Variants of a minibinder against an ACT domain-containing protein

The target was an ACT domain-containing protein: MAIVMLTAVTRVERKAATSFVFDTVNRLGGWIDDVHMYSNLMNTIRMTLPAGAFGALVEALEEGGISVSTLEGLGEVRDPQTERMATLQLTFIHDEPDLKREVPQVPG

The starting binder was: NNDENALRWEVEADGGNITLTKLKGSKSKEMTDIFLEGAFAFQDAVESGKFSEKTIRKALAVLKKLGHSKSVSEAEALLAELKALLQ

This is the structural model for those sequences.
Amino acid sequence: MAIVMLTAVTRVERKAATSFVFDTVNRLGGWIDDVHMYSNLMNTIRMTLPAGAFGALVEALEEGGISVSTLEGLGEVRDPQTERMATLQLTFIHDEPDLKREVPQVPG
Amino acid sequence: NNDENALRWEVEADGGNITLTKLKGSKSKEMTDIFLEGAFAFQDAVESGKFSEKTIRKALAVLKKLGHSKSVSEAEALLAELKALLQ
Repeated sequence: MAIVMLTAVTRVERKAATSFVFDTVNRLGGWIDDVHMYSNLMNTIRMTLPAGAFGALVEALEEGGISVSTLEGLGEVRDPQTERMATLQLTFIHDEPDLKREVPQVPG
Repeated sequence: NNDENALRWEVEADGGNITLTKLKGSKSKEMTDIFLEGAFAFQDAVESGKFSEKTIRKALAVLKKLGHSKSVSEAEALLAELKALLQ
């Protein structure tokens, strides 16, 4: 069965955002399997959730300041209680980027 | 028994790239939150560049013990120890 793939971005501070994801997944009947922390720029969070809970997951993340860009691999949900593995790639963006590091990307 | 309630997280670190892998065990949210706080504190310390390699090695060892805590009290004590190393 395919792994569900989510991508998201957030301006919420990374510890708060990650804790919020953990809390939300647990509240929706799932659990976290692992976290890969790639510097302070991105976490890849693996989780297991009931197939019927991904809609609520996306809604809760959006309401918590985590903008979900993609959701792929879920397919048609025939049994909403089927546990599905999912990966969330959560990228952290600051409201005011580090200008010293961003100057080459702002040519004007 | 007590092993089923314990945290069982493996920690691997390569600079600021940290992998936390949950092994079989406790579903305790409180203990997991304490562990996660420790992992972020460790990552911040590594990326700040202000701690010696010796201090970072000690901090990683404490974080690894924290990932195998058997109670909230043990997890809180190890988190406090970790933060004391990294202040």

Every structure and outcome here was computed, from predicted complexes judged at their interface, and none was measured.

1. We begin with I18W/K22R. The binder's strand residues Ile18 and Lys22 lay against target Met37 and Asp33, respectively, pairing backbones with them. The mutations loosened the predicted grip, so the starting design remained the incumbent. Backbone pairing survived and Trp18 still met Met37, but Arg22 no longer rested against Asp33. That loss, or tryptophan's bulk, may have been responsible.

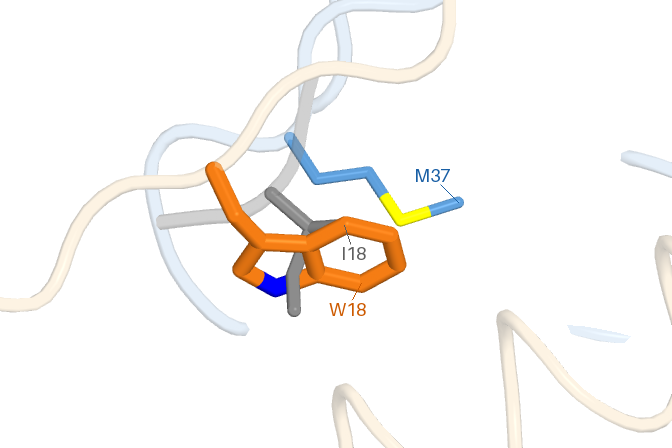
I18W is shown beside target Met37, with the old side chain gray, the new one orange and the target blue. The close-ups each come from a single predicted structure, whose polar contacts are dashed; the text goes by what most predictions agree on, which may be fewer bonds.

2. Next came F40W/Q43L, in the binder's first helix. Phe40 had nestled among target Arg14, Lys15, Thr18 and Met37, while Gln43 touched target Met37 and hydrogen-bonded to Ser39's backbone. This variant was predicted to bind far less avidly than the incumbent. It could not be placed reliably on the target, so crowding by tryptophan and a lost glutamine bond were only conjectures.

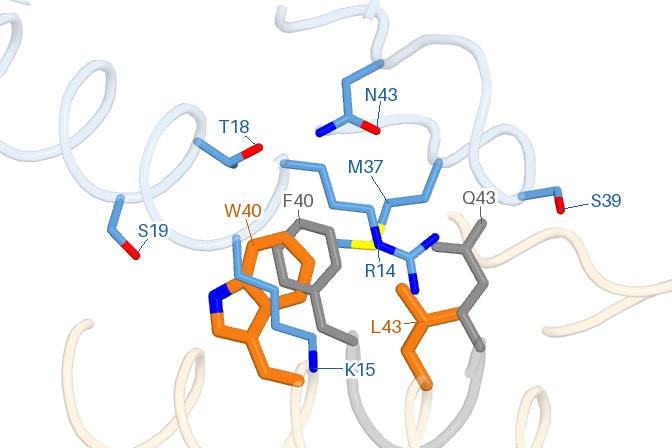
F40W/Q43L is shown with target Arg14, Lys15, Thr18, Met37 and Ser39.

3. L20V/L36H changed two binder leucines: Leu20, against target Val35 and Met37, and Leu36, against target Thr18 and Phe22. What it produced was much weaker predicted binding. No trustworthy arrangement emerged, but shortening one side chain and making the other polar plausibly eroded the hydrophobic contact.

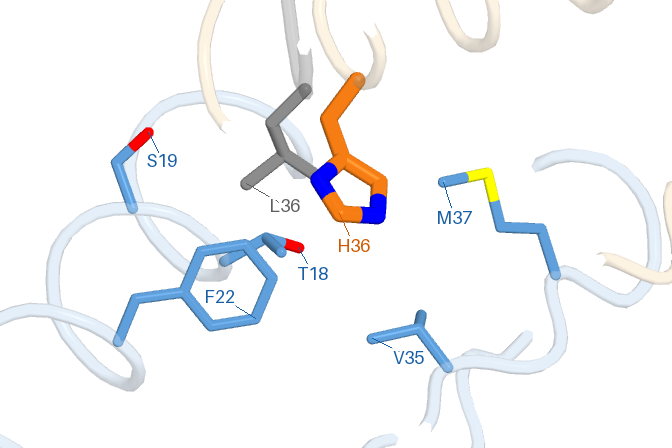
L36H appears with target Thr18, Ser19 and Phe22.

4. F40V/Q43R revisited the binder's ring beside target Arg14, Lys15, Thr18 and Met37, and its glutamine beside Ser39. The computed outcome for engagement was a loss. Val40 reached only Lys15, and Arg43, though bonded to target Tyr38's backbone, brought positive charge near Arg14. Poorer filling and repulsion could both have contributed.

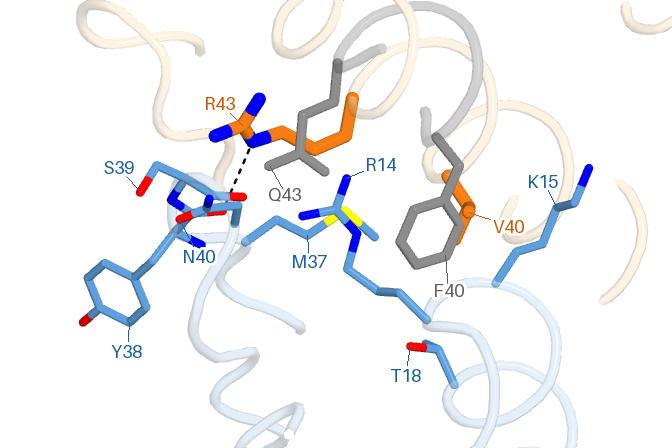
F40V/Q43R appears with target Arg14, Lys15, Met37 and Tyr38.

5. L36M/Q43L replaced the binder's leucine at target Thr18 and Phe22 and its glutamine at Met37 and Ser39. As far as predicted binding went, it was strongly detrimental. Met36 kept only Phe22, and Leu43 only Met37. Leucine's side chain cannot hydrogen-bond, and methionine perhaps fitted less snugly.

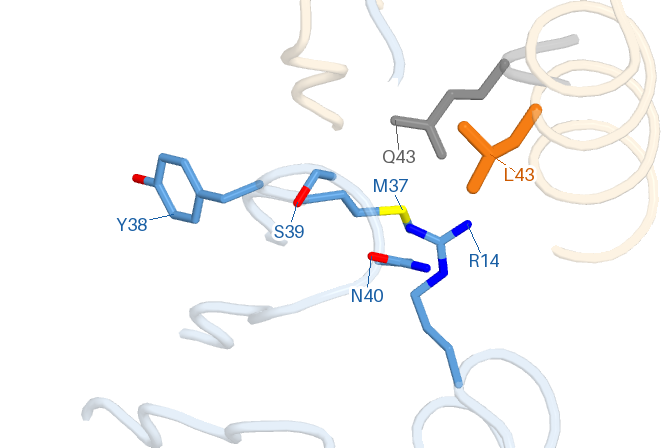
Q43L is drawn with target Arg14, Met37 and Ser39.

6. The binder was then altered by G16D/E47R. Its loop residue Gly16 had paired backbones with target Ser39, to which its helical Glu47 also hydrogen-bonded. The modelled grip tightened, and this became the incumbent. Asp16 added hydrogen bonding and packing at Ser39, while Arg47 bonded to both Ser39 and neighbouring Asn40. Fuller engagement of this polar target loop probably helped, though neither mutation was isolated.

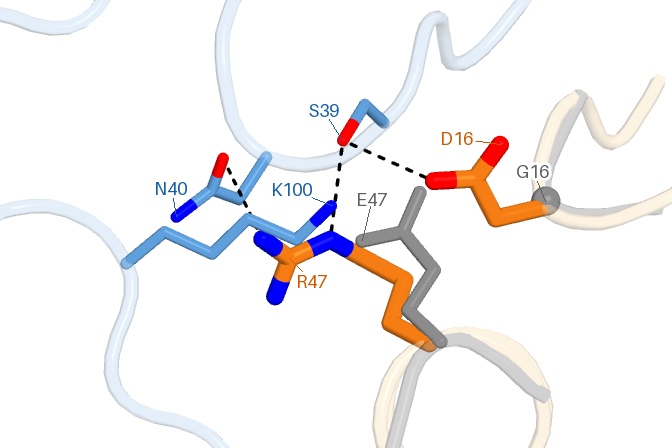
G16D/E47R is shown near target Ser39 and Asn40, with the old binder overlaid on the new pose.

7. In K22D/T32V/S73A, binder Lys22 had bonded to the backbones of target Ile32 and Asp33, binder Thr32 touched target Phe22, and binder Ser73 had no lasting contact. The variant was expected to bind more avidly than the incumbent, and replaced it. Asp22 kept only the Asp33 pairing, Val32 still met Phe22, and Ala73 stayed uninvolved. These contacts did not explain the gain.

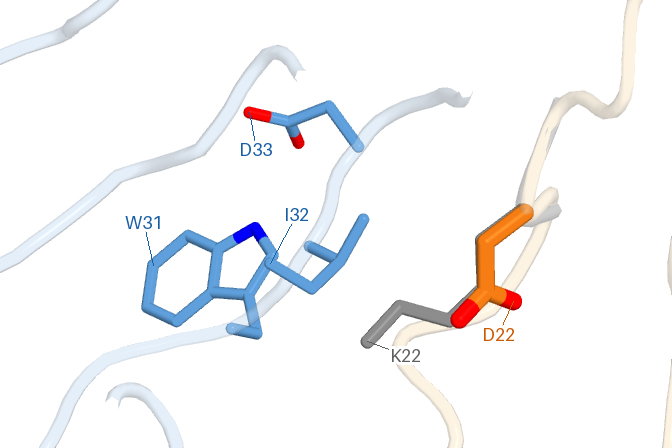
K22D appears with target Trp31, Ile32 and Asp33.

8. S26P/R47E changed binder Ser26, which grazed target Phe22 and Asn26, and binder Arg47, bonded to target Ser39 and Asn40. It produced far weaker computed binding. Pro26 remained peripheral, and Glu47 nearly let go of the loop. Losing those bonds was a likely cause, although proline may also have reshaped the binder.

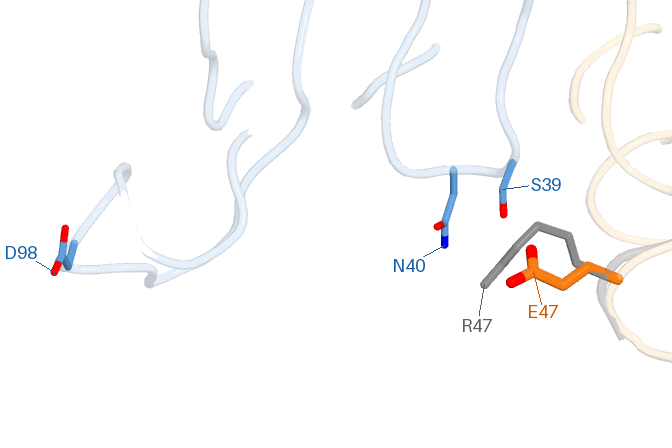
R47E is drawn with target Ser39, Asn40 and Asp98.

9. D22N/V32T altered binder Asp22, backbone-paired with target Asp33, and binder Val32, against target Phe22. The predicted outcome for engagement was an improvement, and both mutations were carried forward. Asn22 added a bond to target Ile32's backbone and settled against Asp33, while Thr32 retained Phe22. Elsewhere, binder Trp9, Lys24 and Lys27 gained target Ile32, Trp31 and Asn26, respectively. A neutral amide plausibly suited Asp33's neighbourhood better than another acid, though threonine's share was unresolved.

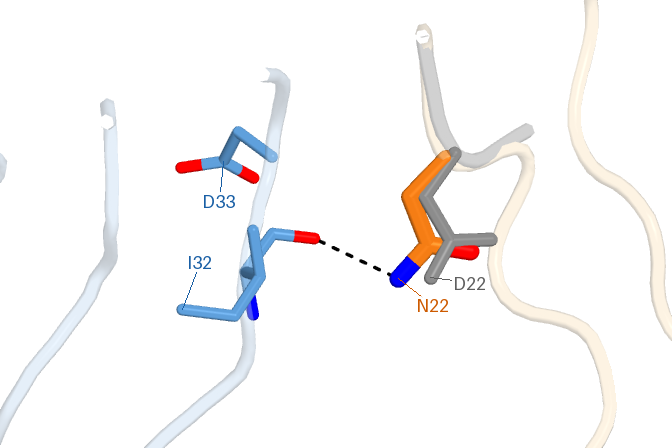
D22N is shown with target Ile32 and Asp33.

10. I18L/K29Y replaced binder Ile18, on target Met37, and binder Lys29, salt-bridged to target Asp23. For modelled binding, it was detrimental. Leu18 preserved its contacts, whereas Tyr29 traded the salt bridge for a bond to target Ser19's backbone, suggesting that the charge pair mattered.

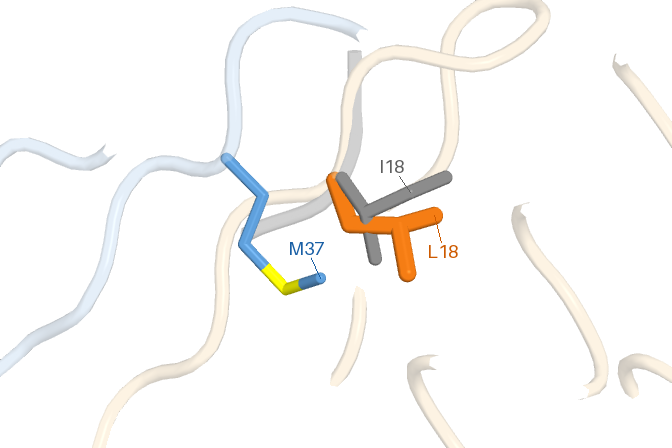
I18L appears beside target Met37.

11. The binder next received T21K/L36N. Its Thr21 had skimmed target Asp33 and Asp34, and its Leu36 covered target Thr18, Ser19 and Phe22. The predicted grip loosened greatly. Lys21 formed no salt bridge, and Asn36 retained only Phe22. A polar amide was probably a poor cover for this face of the target's helix.

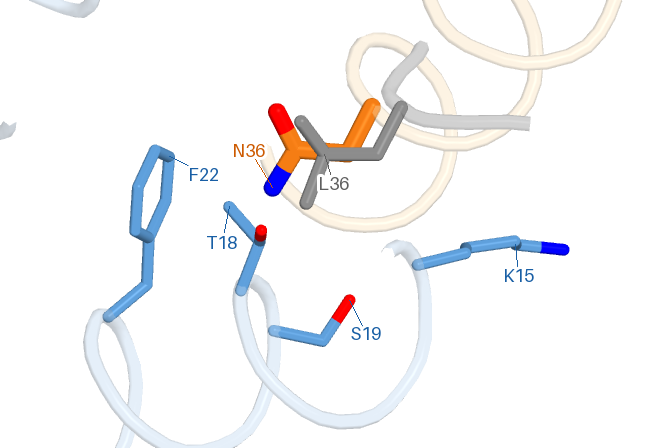
L36N is drawn with target Thr18, Ser19 and Phe22.

12. K24Y/L36S/R47Q changed the binder's lysine on target Trp31, its leucine on Thr18, Ser19 and Phe22, and its arginine on Ser39 and Asn40. The variant was expected to bind less avidly than the incumbent. Tyr24 added a bond to target Asp33 and Gln47 still bonded to Ser39, but little Ser36 hardly reached the target's helix, which may have outweighed any gain.

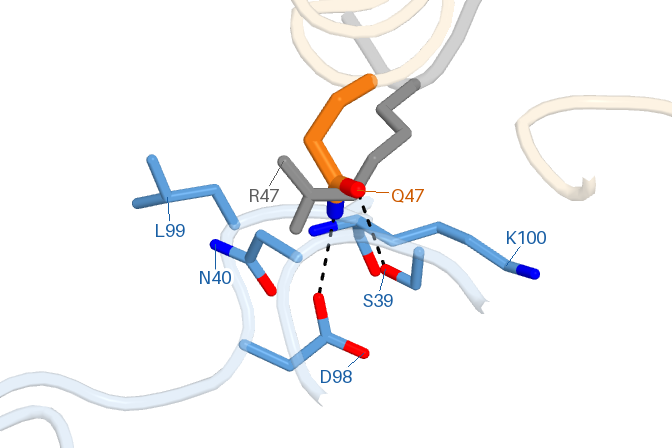
R47Q is shown with target Ser39, Asn40 and Asp98.

13. T21K/N22Y/F40W altered the binder's threonine near target Asp34, its asparagine bonded to Ile32 and Asp33, and its phenylalanine among Arg14, Lys15, Thr18 and Met37. It produced much weaker predicted binding. Lys21 now leaned on Asp34 and Trp40 kept the same neighbours, but Tyr22 lost the Ile32 bond, and the contacts that binder Trp9, Lys24 and Lys27 had gained vanished. The larger rings perhaps disturbed the fit.

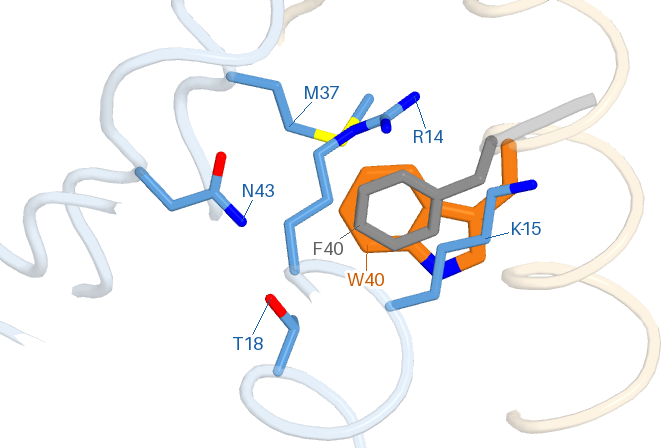
F40W appears among target Arg14, Lys15, Thr18 and Met37.

14. K24Y/R47I changed binder Lys24, on target Trp31, and binder Arg47, bonded to target Ser39 and Asn40 but near the positive Arg14. The computed outcome for engagement was essentially no change, and the incumbent stayed. Tyr24 again bonded to target Asp33, while Ile47 touched the loop without hydrogen bonds. Arginine thus seemed replaceable, with reduced repulsion or the tyrosine possibly compensating.

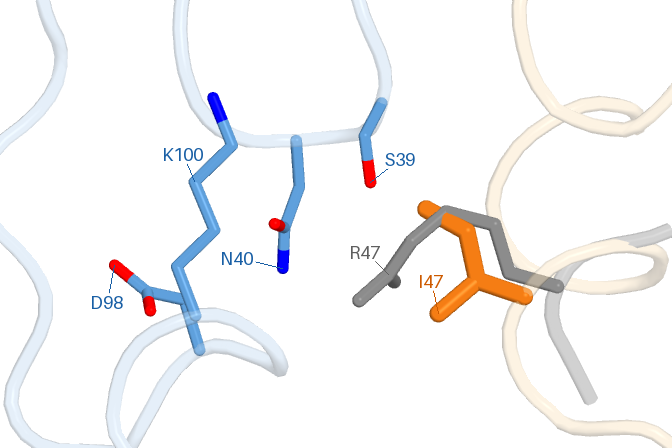
R47I is drawn with target Ser39, Asn40 and Asp98.

15. L36E/A39L replaced binder Leu36, over target Thr18, Ser19 and Phe22, and binder Ala39, which brushed target Met37. As far as predicted binding went, it was severely detrimental. Glu36 bonded to Ser19 but left Thr18, and Leu39 reached Met37 as binder Leu20 lost it. Burying a charge and competing for Met37 were both plausible costs.

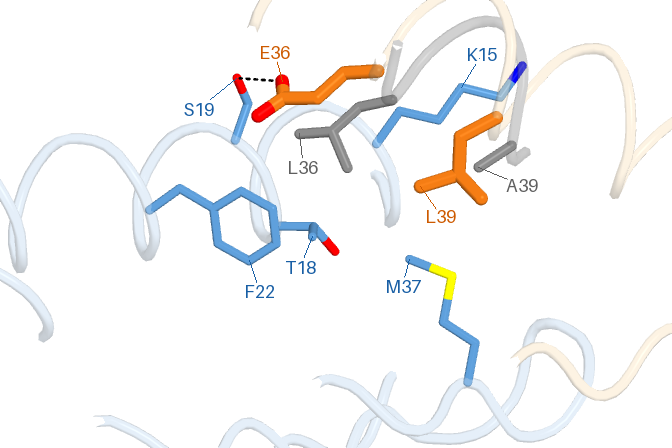
L36E/A39L is shown with target Thr18, Ser19, Phe22 and Met37.

16. The binder was altered by N22F/R47D, removing the asparagine bonded to target Ile32 and the arginine bonded to target Ser39 and Asn40. Its modelled grip loosened sharply. Binder Phe22 kept target Asp33 but lost the Ile32 bond, and Asp47 scarcely met the loop. This echoed trial 8, suggesting that acids suited binder position 47 poorly.

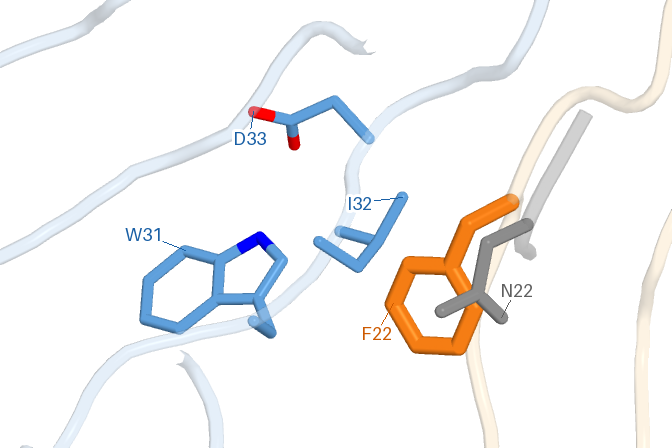
N22F appears with target Trp31, Ile32 and Asp33.

17. N22P/E37D changed binder Asn22, bonded to target Ile32 and Asp33, and binder Glu37, salt-bridged to target Lys15. The variant was predicted to bind less avidly than the incumbent. Asp37 kept the bridge, while Pro22 touched Ile32 and Asp33 without bonding to either. Proline lacks a backbone amide hydrogen, so interrupted strand pairing was the likelier cause.

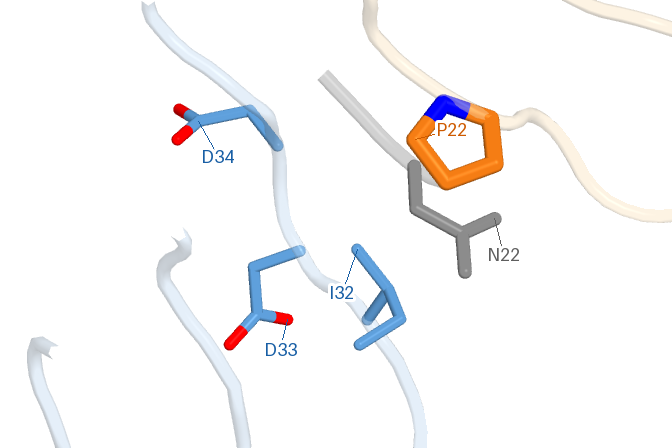
N22P is drawn with target Ile32, Asp33 and Asp34.

The best design overall came from trial 9. It differed from the start by G16D/K22N/E47R/S73A and was predicted to bind far better, with a confidently modelled interface.

Its sequence was: NNDENALRWEVEADGDNITLTNLKGSKSKEMTDIFLEGAFAFQDAVRSGKFSEKTIRKALAVLKKLGHSKSVAEAEALLAELKALLQ

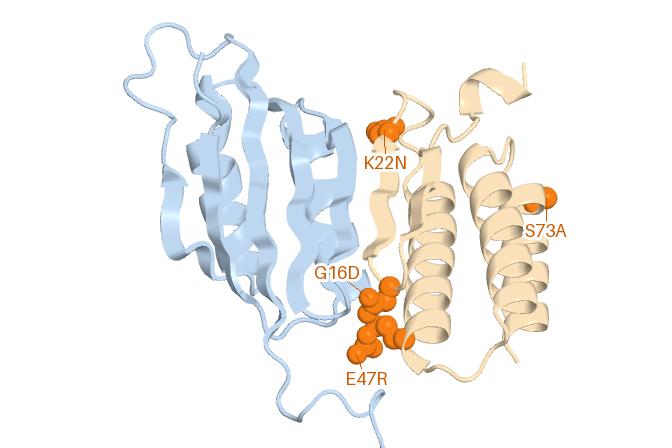
The whole final complex shows the target in pale blue, the binder in pale orange and the side chains changed from the start as orange spheres.

So what did this target want? Because mutations always came in groups, each preference is an inference. The predictions favored a binder strand whose Ile18, Leu20 and Asn22 paired backbones with target Met37, Val35 and Asp33, with asparagine's compact amide also reaching target Ile32. On the binder's helix, they favored hydrophobic side chains of matching size: Leu36 over target Thr18 and Phe22, and Phe40 between the target's helix and Met37.

Around that core, they favored polar partners: binder Asp16, Gln43 and Arg47 at the target's Ser39 loop, and binder Lys29 opposite target Asp23. Binder Glu37 and Asp44 also bridged to target Lys15 and Arg14, though their charges were never removed. The predictions argued against acids at binder position 47, polar residues or methionine at 36, valine or tryptophan at 40, leucine or arginine at 43, and aromatic rings or proline at 22.